# Fitting a nanobody to the helices of rubrerythrin

A surface made of helices and short loops poses a mixed chemical problem. Nonpolar side chains lie beside charged ones, and a binder must cover the former without cutting the latter off from water or a polar partner. Here the target was rubrerythrin from Acidobacteriaceae, possibly a single domain of it, and the binder was a 112-residue nanobody. All structures and outcomes below are model-based predictions, and none was tested experimentally.

Target sequence: MNEQTIKNLSTAMHGEAFAYAKYLLFAEHARQNGNTKVADLFESTAKTERFEHFSEEAQLAGLVGSDSDNLKDAIEGESYETETMYREFAQQAKQAGDLEAAKRFEEIRLDEAKHRDAFNAVLNELKK

Starting nanobody: EVQLVESGGGLVQAGGSLRLSCVASGISLGNSLTAWYRQPPGNERDWVATILGRRKSYADSVKGRFTVSRDNAKNTLYLQMNSLEPEDTATYYCWDDNAKIWGQGTLVTVSS

The predicted pose of the binder on its target:
């Protein structure tokens, strides 16, 4: 794959993933305001267009491998986030006096550890 | 602070091998496009290799000799360079496309 083509693929994938999450938040807001037509449009647009386009782009990037490969990938990412990234973010926020943010980073860190452990347990069952 | 730090460069004879490392801090590499570039002395920076998802892509000049890989648990990008030629002499830089940042570079010198 040409250098510019793979860069463009990455840009498209990340933009679409972000827009998908953003549209779901817009739908939640509209539903709280009682604007059901607005909420339904954001939800359907997020689901239909994004999942179809993102899935095709992800196939070009080889994002999805075997179940074992995908579990290993998730474990690696969760391990870094749990052991290094969110621990550091929580410490930095606490040192800056941003105590609500520090608490949120620590809560996320603990959730990522639970995800890591769940993925590991299932991976070990697949190897049996 | 977001940083990329390359290492593993050095002097090697033609036909030899080196493995470069790029350790990221402040960002996670696992979901980004990450790449190696090189700048030969007195020349422009050239693309070498890219990893996105499980797809690996290479410049024609390094195909079959160089291998890019990533260890997401260590947040580290690697370049295994085999069958090195004098034309591979350059400063090698890693790139993260999400953060739009370069590392400081590591020098590889291949002698004949």

Residues are numbered sequentially along each chain, not by an antibody scheme. Each trial edited the best design so far, called the incumbent, and was compared with it.

## The binding loops and the N-terminal helix

Trial 1 made Ile27Lys + Asp97Leu in the binder. Ile27, in CDR1, had only grazed target Tyr80, while Asp97, in CDR3, lay at the edge of target Lys7, Ser10 and Thr11. The pair was predicted to be strongly deleterious. No reliable binding pose emerged, and such faint original contacts did not explain why.

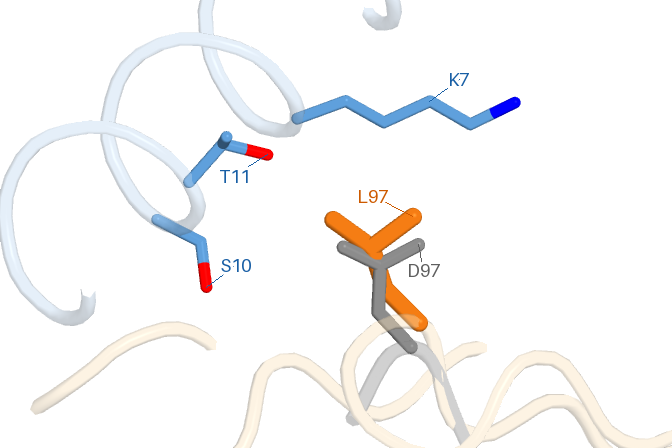
Asp97Leu beside target Lys7, Ser10 and Thr11, with the old side chain gray, the new one orange and target residues blue. Only one of the repeated predictions is pictured each time, with dashes for its possible hydrogen bonds; the description keeps to bonds found in a majority of the models.

Trial 2 introduced Asn31Leu + Ser32Lys in CDR1. The backbone of Asn31 had hydrogen-bonded to target His14, and Ser32 had no persistent partner. The prediction was deleterious. Leu31 lay against target Leu63 and Asp73 without the His14 bond, and Lys32 found no lasting contact. Losing a backbone bond suggested that the loop had shifted.

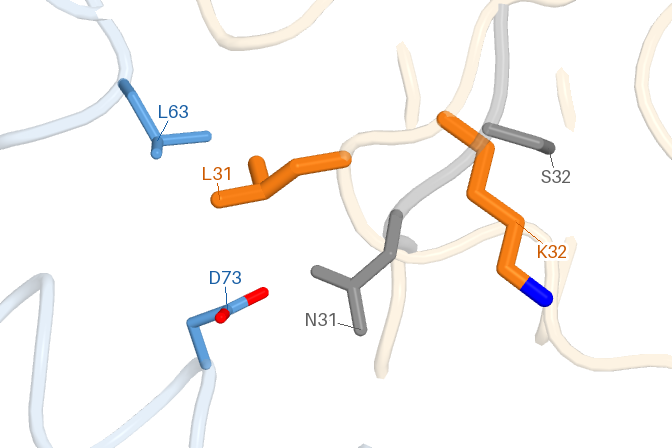
Asn31Leu + Ser32Lys near target Leu63 and Asp73, with the old binder laid onto the new pose.

Trial 3 combined Leu33Thr + Leu52Val + Ser57Asp. Leu33, in CDR1, had covered target Ile6, Lys7 and Ser10. In CDR2, Leu52 had reached target Ile6, Leu9, Ser10 and Ala61, and Ser57 had brushed Met1 and Ile6. Together the edits were predicted to be deleterious. Thr33 hydrogen-bonded to Ser10 and Asp57 to the Met1 backbone, but Val52 reached only Ile6. The new bonds probably failed to repay the lost nonpolar coverage.

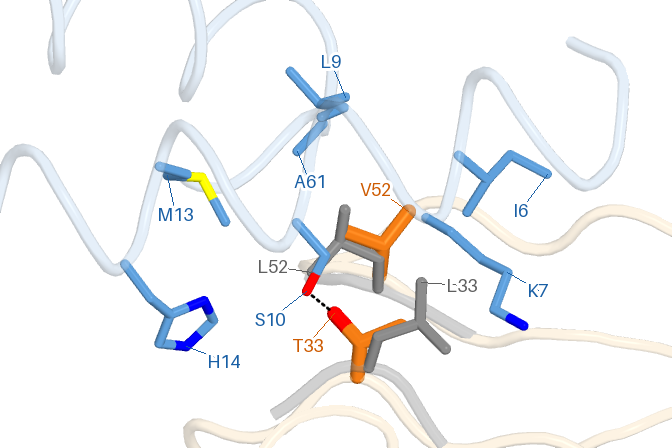
Leu52Val and Leu33Thr with target Ile6, Lys7, Leu9, Ser10 and Ala61.

Trial 4 tested Trp95Asp, at a CDR3 position in marginal contact with target Lys7. This edit was predicted to be deleterious, and the model could not place the binder with confidence. An acid near a lysine looks attractive, but the tryptophan may have been supporting the nanobody's own structure.

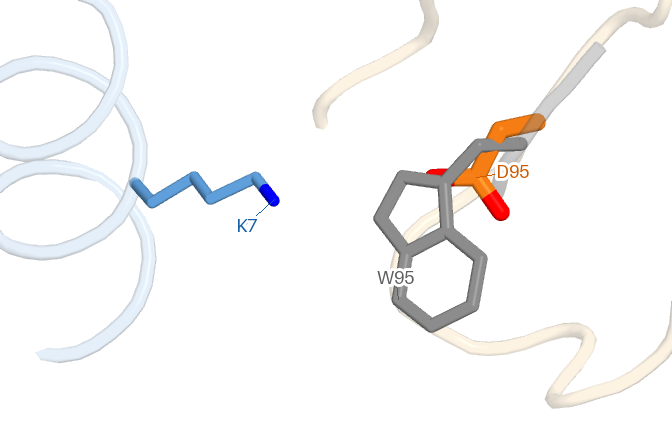
Trp95Asp beside target Lys7.

## The loop around target Leu63 and the neighbouring helix

Trial 5 made Gly53Phe + Arg55Val in CDR2. Gly53 had skimmed target Ala61, Gly62 and Leu63. Arg55 had rested on target Met1, Ile6 and Ala61, hydrogen-bonding to the backbones of Leu60 and Ala61. The pair was predicted to be beneficial and became the incumbent. Phe53 settled against target Met13 and Leu63, while Val55 kept Ile6 and Ala61 but lost the hydrogen bonds. A ring covering nonpolar surface was a plausible source of the gain, although neither edit was made alone here.

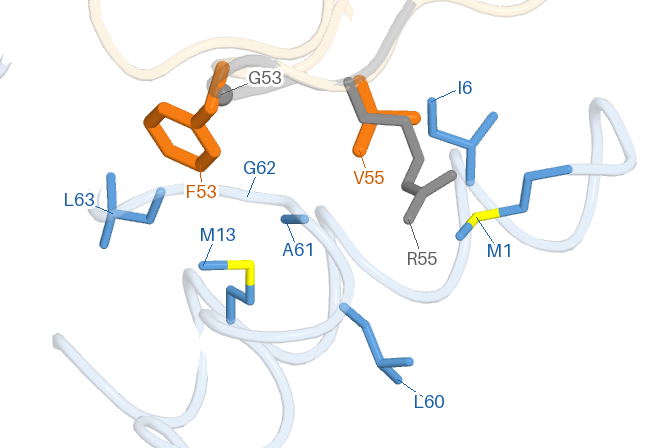
Arg55Val and Gly53Phe with target Met1, Ile6, Met13, Ala61 and Leu63.

Trial 6 placed Gly30Arg in CDR1, where the glycine had no regular contact with the target. The edit was predicted to be beneficial and was carried forward. Arg30 lay across target Gly77 and formed a salt bridge with Glu81. Its long, positive side chain apparently reached an acidic stretch of helix that glycine could not.

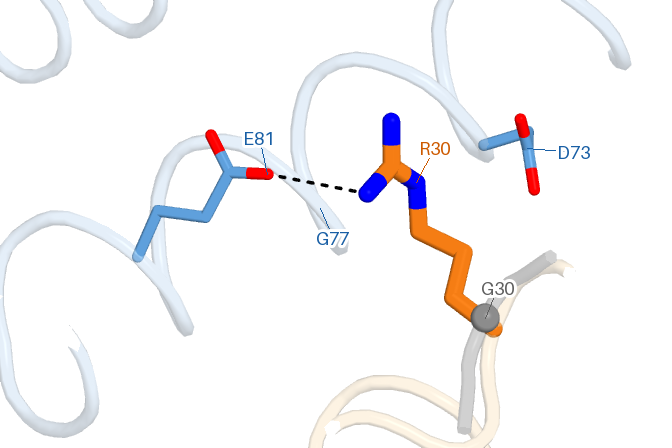
Gly30Arg with target Asp73, Gly77 and Glu81.

## The rim and the framework over target Ile6

Trial 7 brought together Ser28Thr + Val55Lys + Asn98Leu. Ser28, in CDR1, had touched target Tyr80, Val55 had met Ile6 and Ala61, and Asn98, in CDR3, had hydrogen-bonded to His14. The combination was predicted to be neutral, so the incumbent stayed. Thr28 kept Tyr80, Lys55 added target Met1 and a backbone bond to Ala61, and Leu98 touched His14 without a hydrogen bond. Gains and losses may have cancelled.

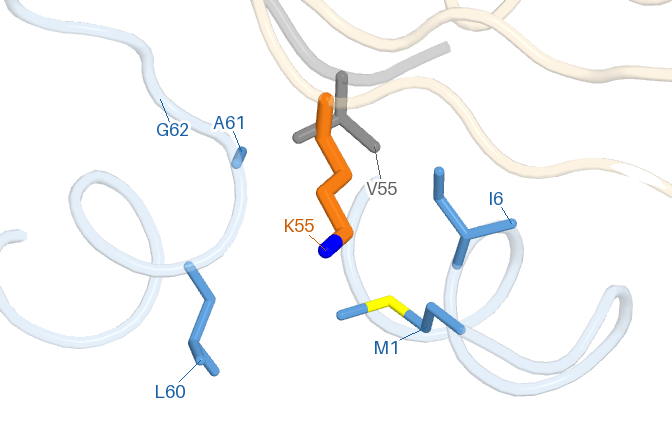
Val55Lys with target Met1, Ile6 and Ala61.

Trial 8 made Thr50Trp + Val55Ile in CDR2. Both original residues had contacted target Ile6, and Val55 also Ala61. A strongly deleterious effect was predicted. Trp50 reached target Met1 and Ile6, but Ile55 lost Ile6. Binder Leu52 also left Leu9 and Ser10, and binder Arg54 lost its backbone bond to Ala61. The added bulk probably levered CDR2 out of position.

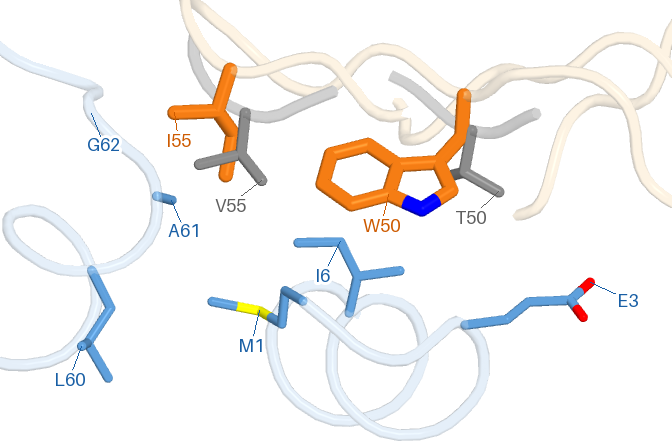
Val55Ile and Thr50Trp with target Met1, Glu3, Ile6 and Ala61.

## Where CDR1 and CDR2 meet the target

Trial 9 paired Leu33Asp + Arg54Tyr. Leu33 had covered target Ile6, Lys7 and Ser10, and Arg54 had hydrogen-bonded to the backbone of target Ala61, Gly62 and Leu63. The pair was predicted to be strongly deleterious. No trustworthy pose was found. Putting charge against Ile6 and removing a donor to the loop could each have been costly.

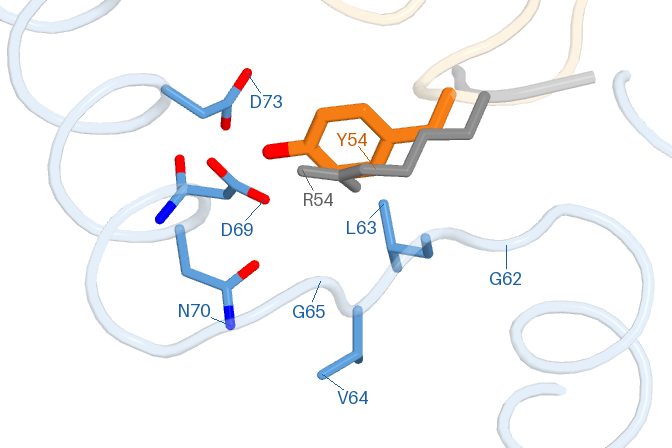
Arg54Tyr beside target Gly62, Leu63, Gly65 and Asp69.

Trial 10 introduced Phe53Trp + Asp97Ser. Phe53 had lain against target Met13 and Leu63, and Asp97 had lightly touched Lys7 and Thr11. These edits were predicted to be deleterious. Trp53 kept both partners and added target Ala61, while Ser97 merely grazed Ser10. The contacts offered no clear explanation.

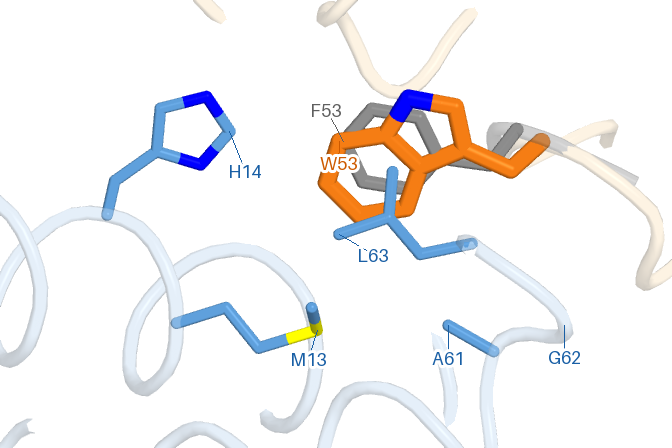
Phe53Trp with target Met13, Ala61 and Leu63.

Trial 11 made Ile27Gln + Leu33Pro, altering the faint contact with target Tyr80 and the cover over Ile6, Lys7 and Ser10. The predicted effect was strongly deleterious. The Gln27 backbone hydrogen-bonded to Tyr80, but Pro33 missed Ile6. Binder Thr50 also lost Ile6, and binder Leu52 lost Leu9 and Ala61. Proline, short and unable to donate a backbone hydrogen bond, may have disturbed the adjoining strands.

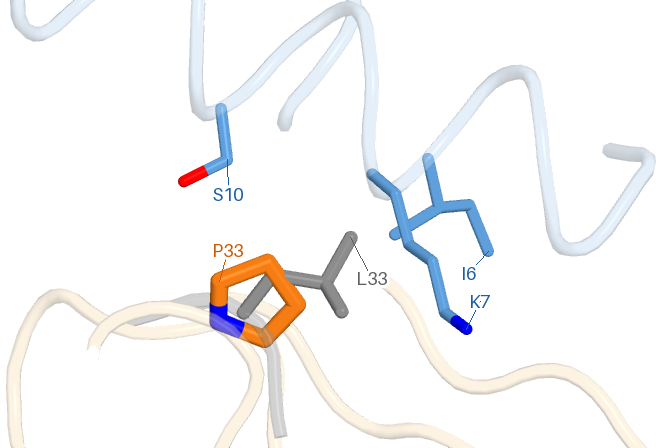
Leu33Pro with target Ile6, Lys7 and Ser10.

Trial 12 combined Ile27Val + Arg54Tyr. Ile27 had sat at the fringe of target Tyr80, and Arg54 had bonded to the target backbone from Ala61 to Leu63. This pair was predicted to be strongly deleterious. Val27 remained peripheral, whereas Tyr54 touched Leu63 and made none of those bonds. Their loss was the likelier cause, since arginine suits exposed backbone carbonyls.

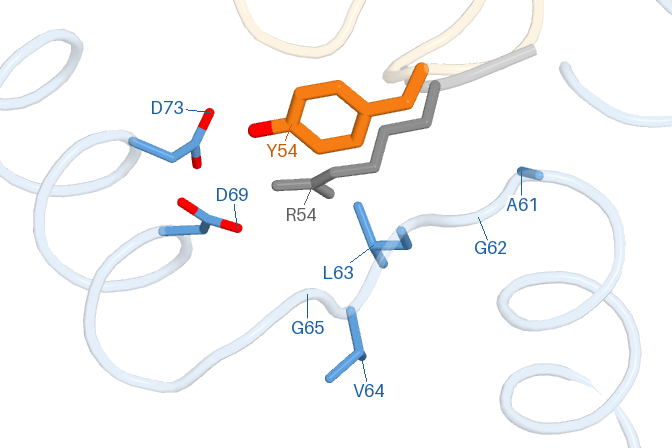
Arg54Tyr with target Ala61, Gly62 and Leu63.

## Target Tyr80 and the patch around Ile6

Trial 13 tested Ser28Thr alone, at the binder's contact with target Tyr80. It was predicted to be neutral and was not retained. Thr28 touched the same ring, so the extra methyl group seemed to add little.

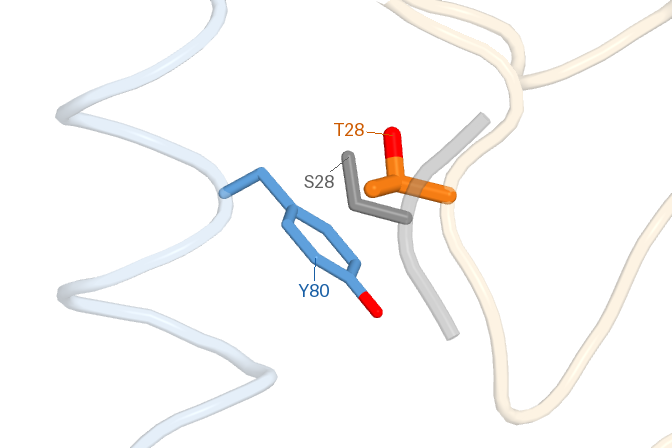
Ser28Thr beside target Tyr80.

Trial 14 made Thr50Met, where the threonine had touched target Ile6. The substitution was predicted to be deleterious. Met50 spread across target Glu3, Ile6 and Lys7, showing that more contact need not help. As with tryptophan, the larger side chain may have crowded this part of the interface.

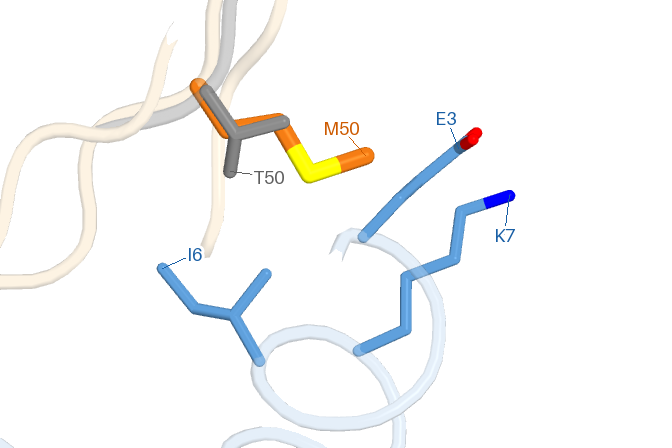
Thr50Met with target Glu3, Ile6 and Lys7.

## CDR2 between helix and loop

Trial 15 introduced Leu52Ile + Phe53Asn. Leu52 had spanned target Ile6, Leu9, Ser10 and Ala61, and Phe53 had covered Met13 and Leu63. The prediction was strongly deleterious. Ile52 lost Leu9 and Ala61, and Asn53 gave up Met13 while hydrogen-bonding to the Ala61 backbone. Earlier branching at one position and polarity at the next probably left the nonpolar surface poorly filled.

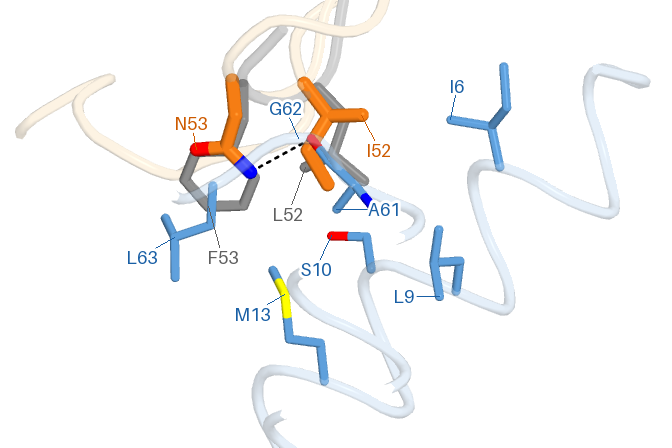
Leu52Ile and Phe53Asn with target Ile6, Leu9, Met13, Ala61 and Leu63.

Trial 16 made Ser28Arg + Leu52Met + Arg54Met. Ser28 had touched target Tyr80, Leu52 had bridged the N-terminal helix and Ala61, and Arg54 had bonded to the loop backbone. The set was predicted to be strongly deleterious. Arg28 kept Tyr80, Met52 lost Ala61, and Met54 touched Gly62 without hydrogen bonds. Methionine approaches arginine's length but lacks its donors, which may have mattered here.

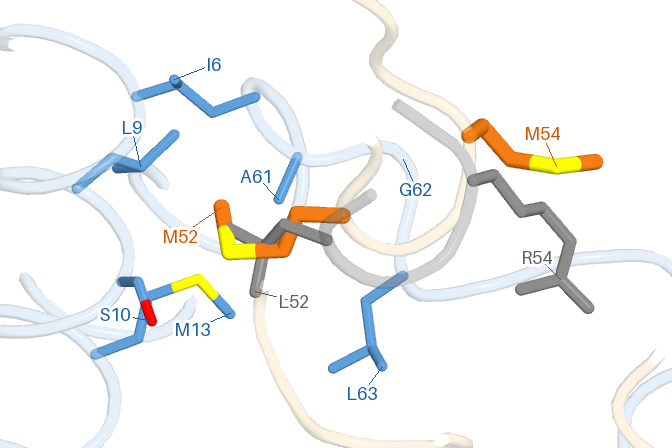
Arg54Met and Leu52Met with target Ile6, Leu9, Ala61, Gly62 and Leu63.

Trial 17 combined Ser28Thr + Thr50Gly + Val55Lys. The old residues had contacted target Tyr80, Ile6, and Ile6 with Ala61, respectively. The combination was predicted to be beneficial and became the incumbent. Thr28 kept Tyr80, and Lys55 added target Met1 and a backbone bond to Ala61. Gly50 hardly met Ile6, but binder Trp47 now reached Ile6 and Lys7, and binder Ser57 reached Ile6. Removing a side chain may have let these neighbours approach. The neutral trials 7 and 13 fitted that reading, although Thr50Gly was never isolated.

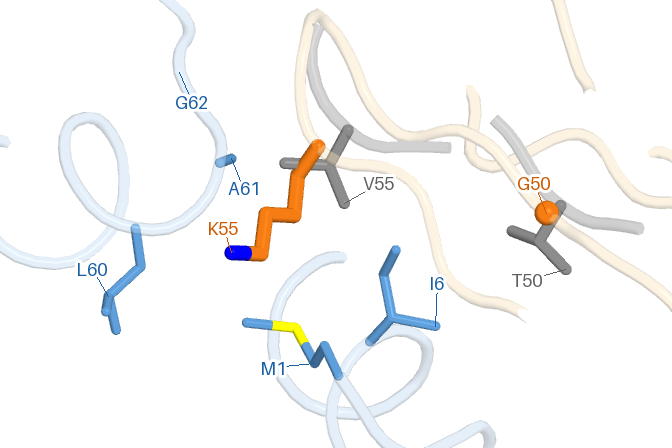
Val55Lys and Thr50Gly with target Met1, Ile6 and Ala61.

Trial 18 tested Phe53Leu, where the ring now contacted target Met13, Ala61 and Leu63. This single edit was predicted to be strongly deleterious. Leu53 kept Met13 and Leu63 but lost Ala61, and binder Trp47 lost target Lys7. Hydrophobicity alone seemed insufficient, and the size and flatness of the phenyl ring probably mattered.

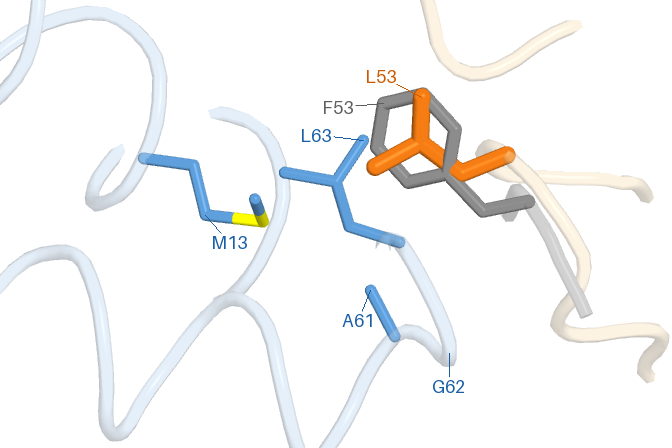
Phe53Leu with target Met13, Ala61 and Leu63.

## What the site asks of a binder

The best design overall came from trial 17 and differed from the start by Ser28Thr + Gly30Arg + Thr50Gly + Gly53Phe + Arg55Lys. Its interface was modelled with confidence, and the accumulated edits were predicted to be strongly beneficial.

Final nanobody: EVQLVESGGGLVQAGGSLRLSCVASGITLRNSLTAWYRQPPGNERDWVAGILFRKKSYADSVKGRFTVSRDNAKNTLYLQMNSLEPEDTATYYCWDDNAKIWGQGTLVTVSS

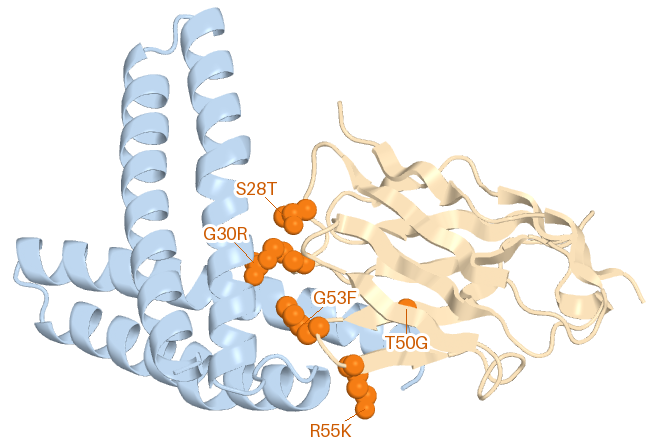
The whole final complex, with the target pale blue, the binder pale orange and the side chains that differ from the start as orange spheres.

The predictions favored a closely fitted nonpolar centre. Binder Leu33 and Leu52 covered the target helix around Ile6 and Ser10, framework Trp47 joined them at Ile6, and Phe53 lay over target Met13, Ala61 and Leu63. Position 50 fared best as glycine, in combination with other edits.

Around that centre, they favored polar groups with definite partners. Binder Arg54 and Lys55 bonded to the target backbone around Ala61. Binder Arg30 faced the acidic helix, pairing with Asp73 rather than Glu81 in the final model. Binder Tyr37 bonded to target Glu3 and Lys7, and Asn98 and the Asn31 backbone held target His14. Position 28 accepted serine or threonine.

The predictions argued against bulk at binder position 50, leucine in place of Phe53, and an acid in place of Trp95. Replacements of Leu33, Leu52 and Arg54 also fared poorly, though always alongside other edits, so the case for keeping each rested partly on the contacts that disappeared.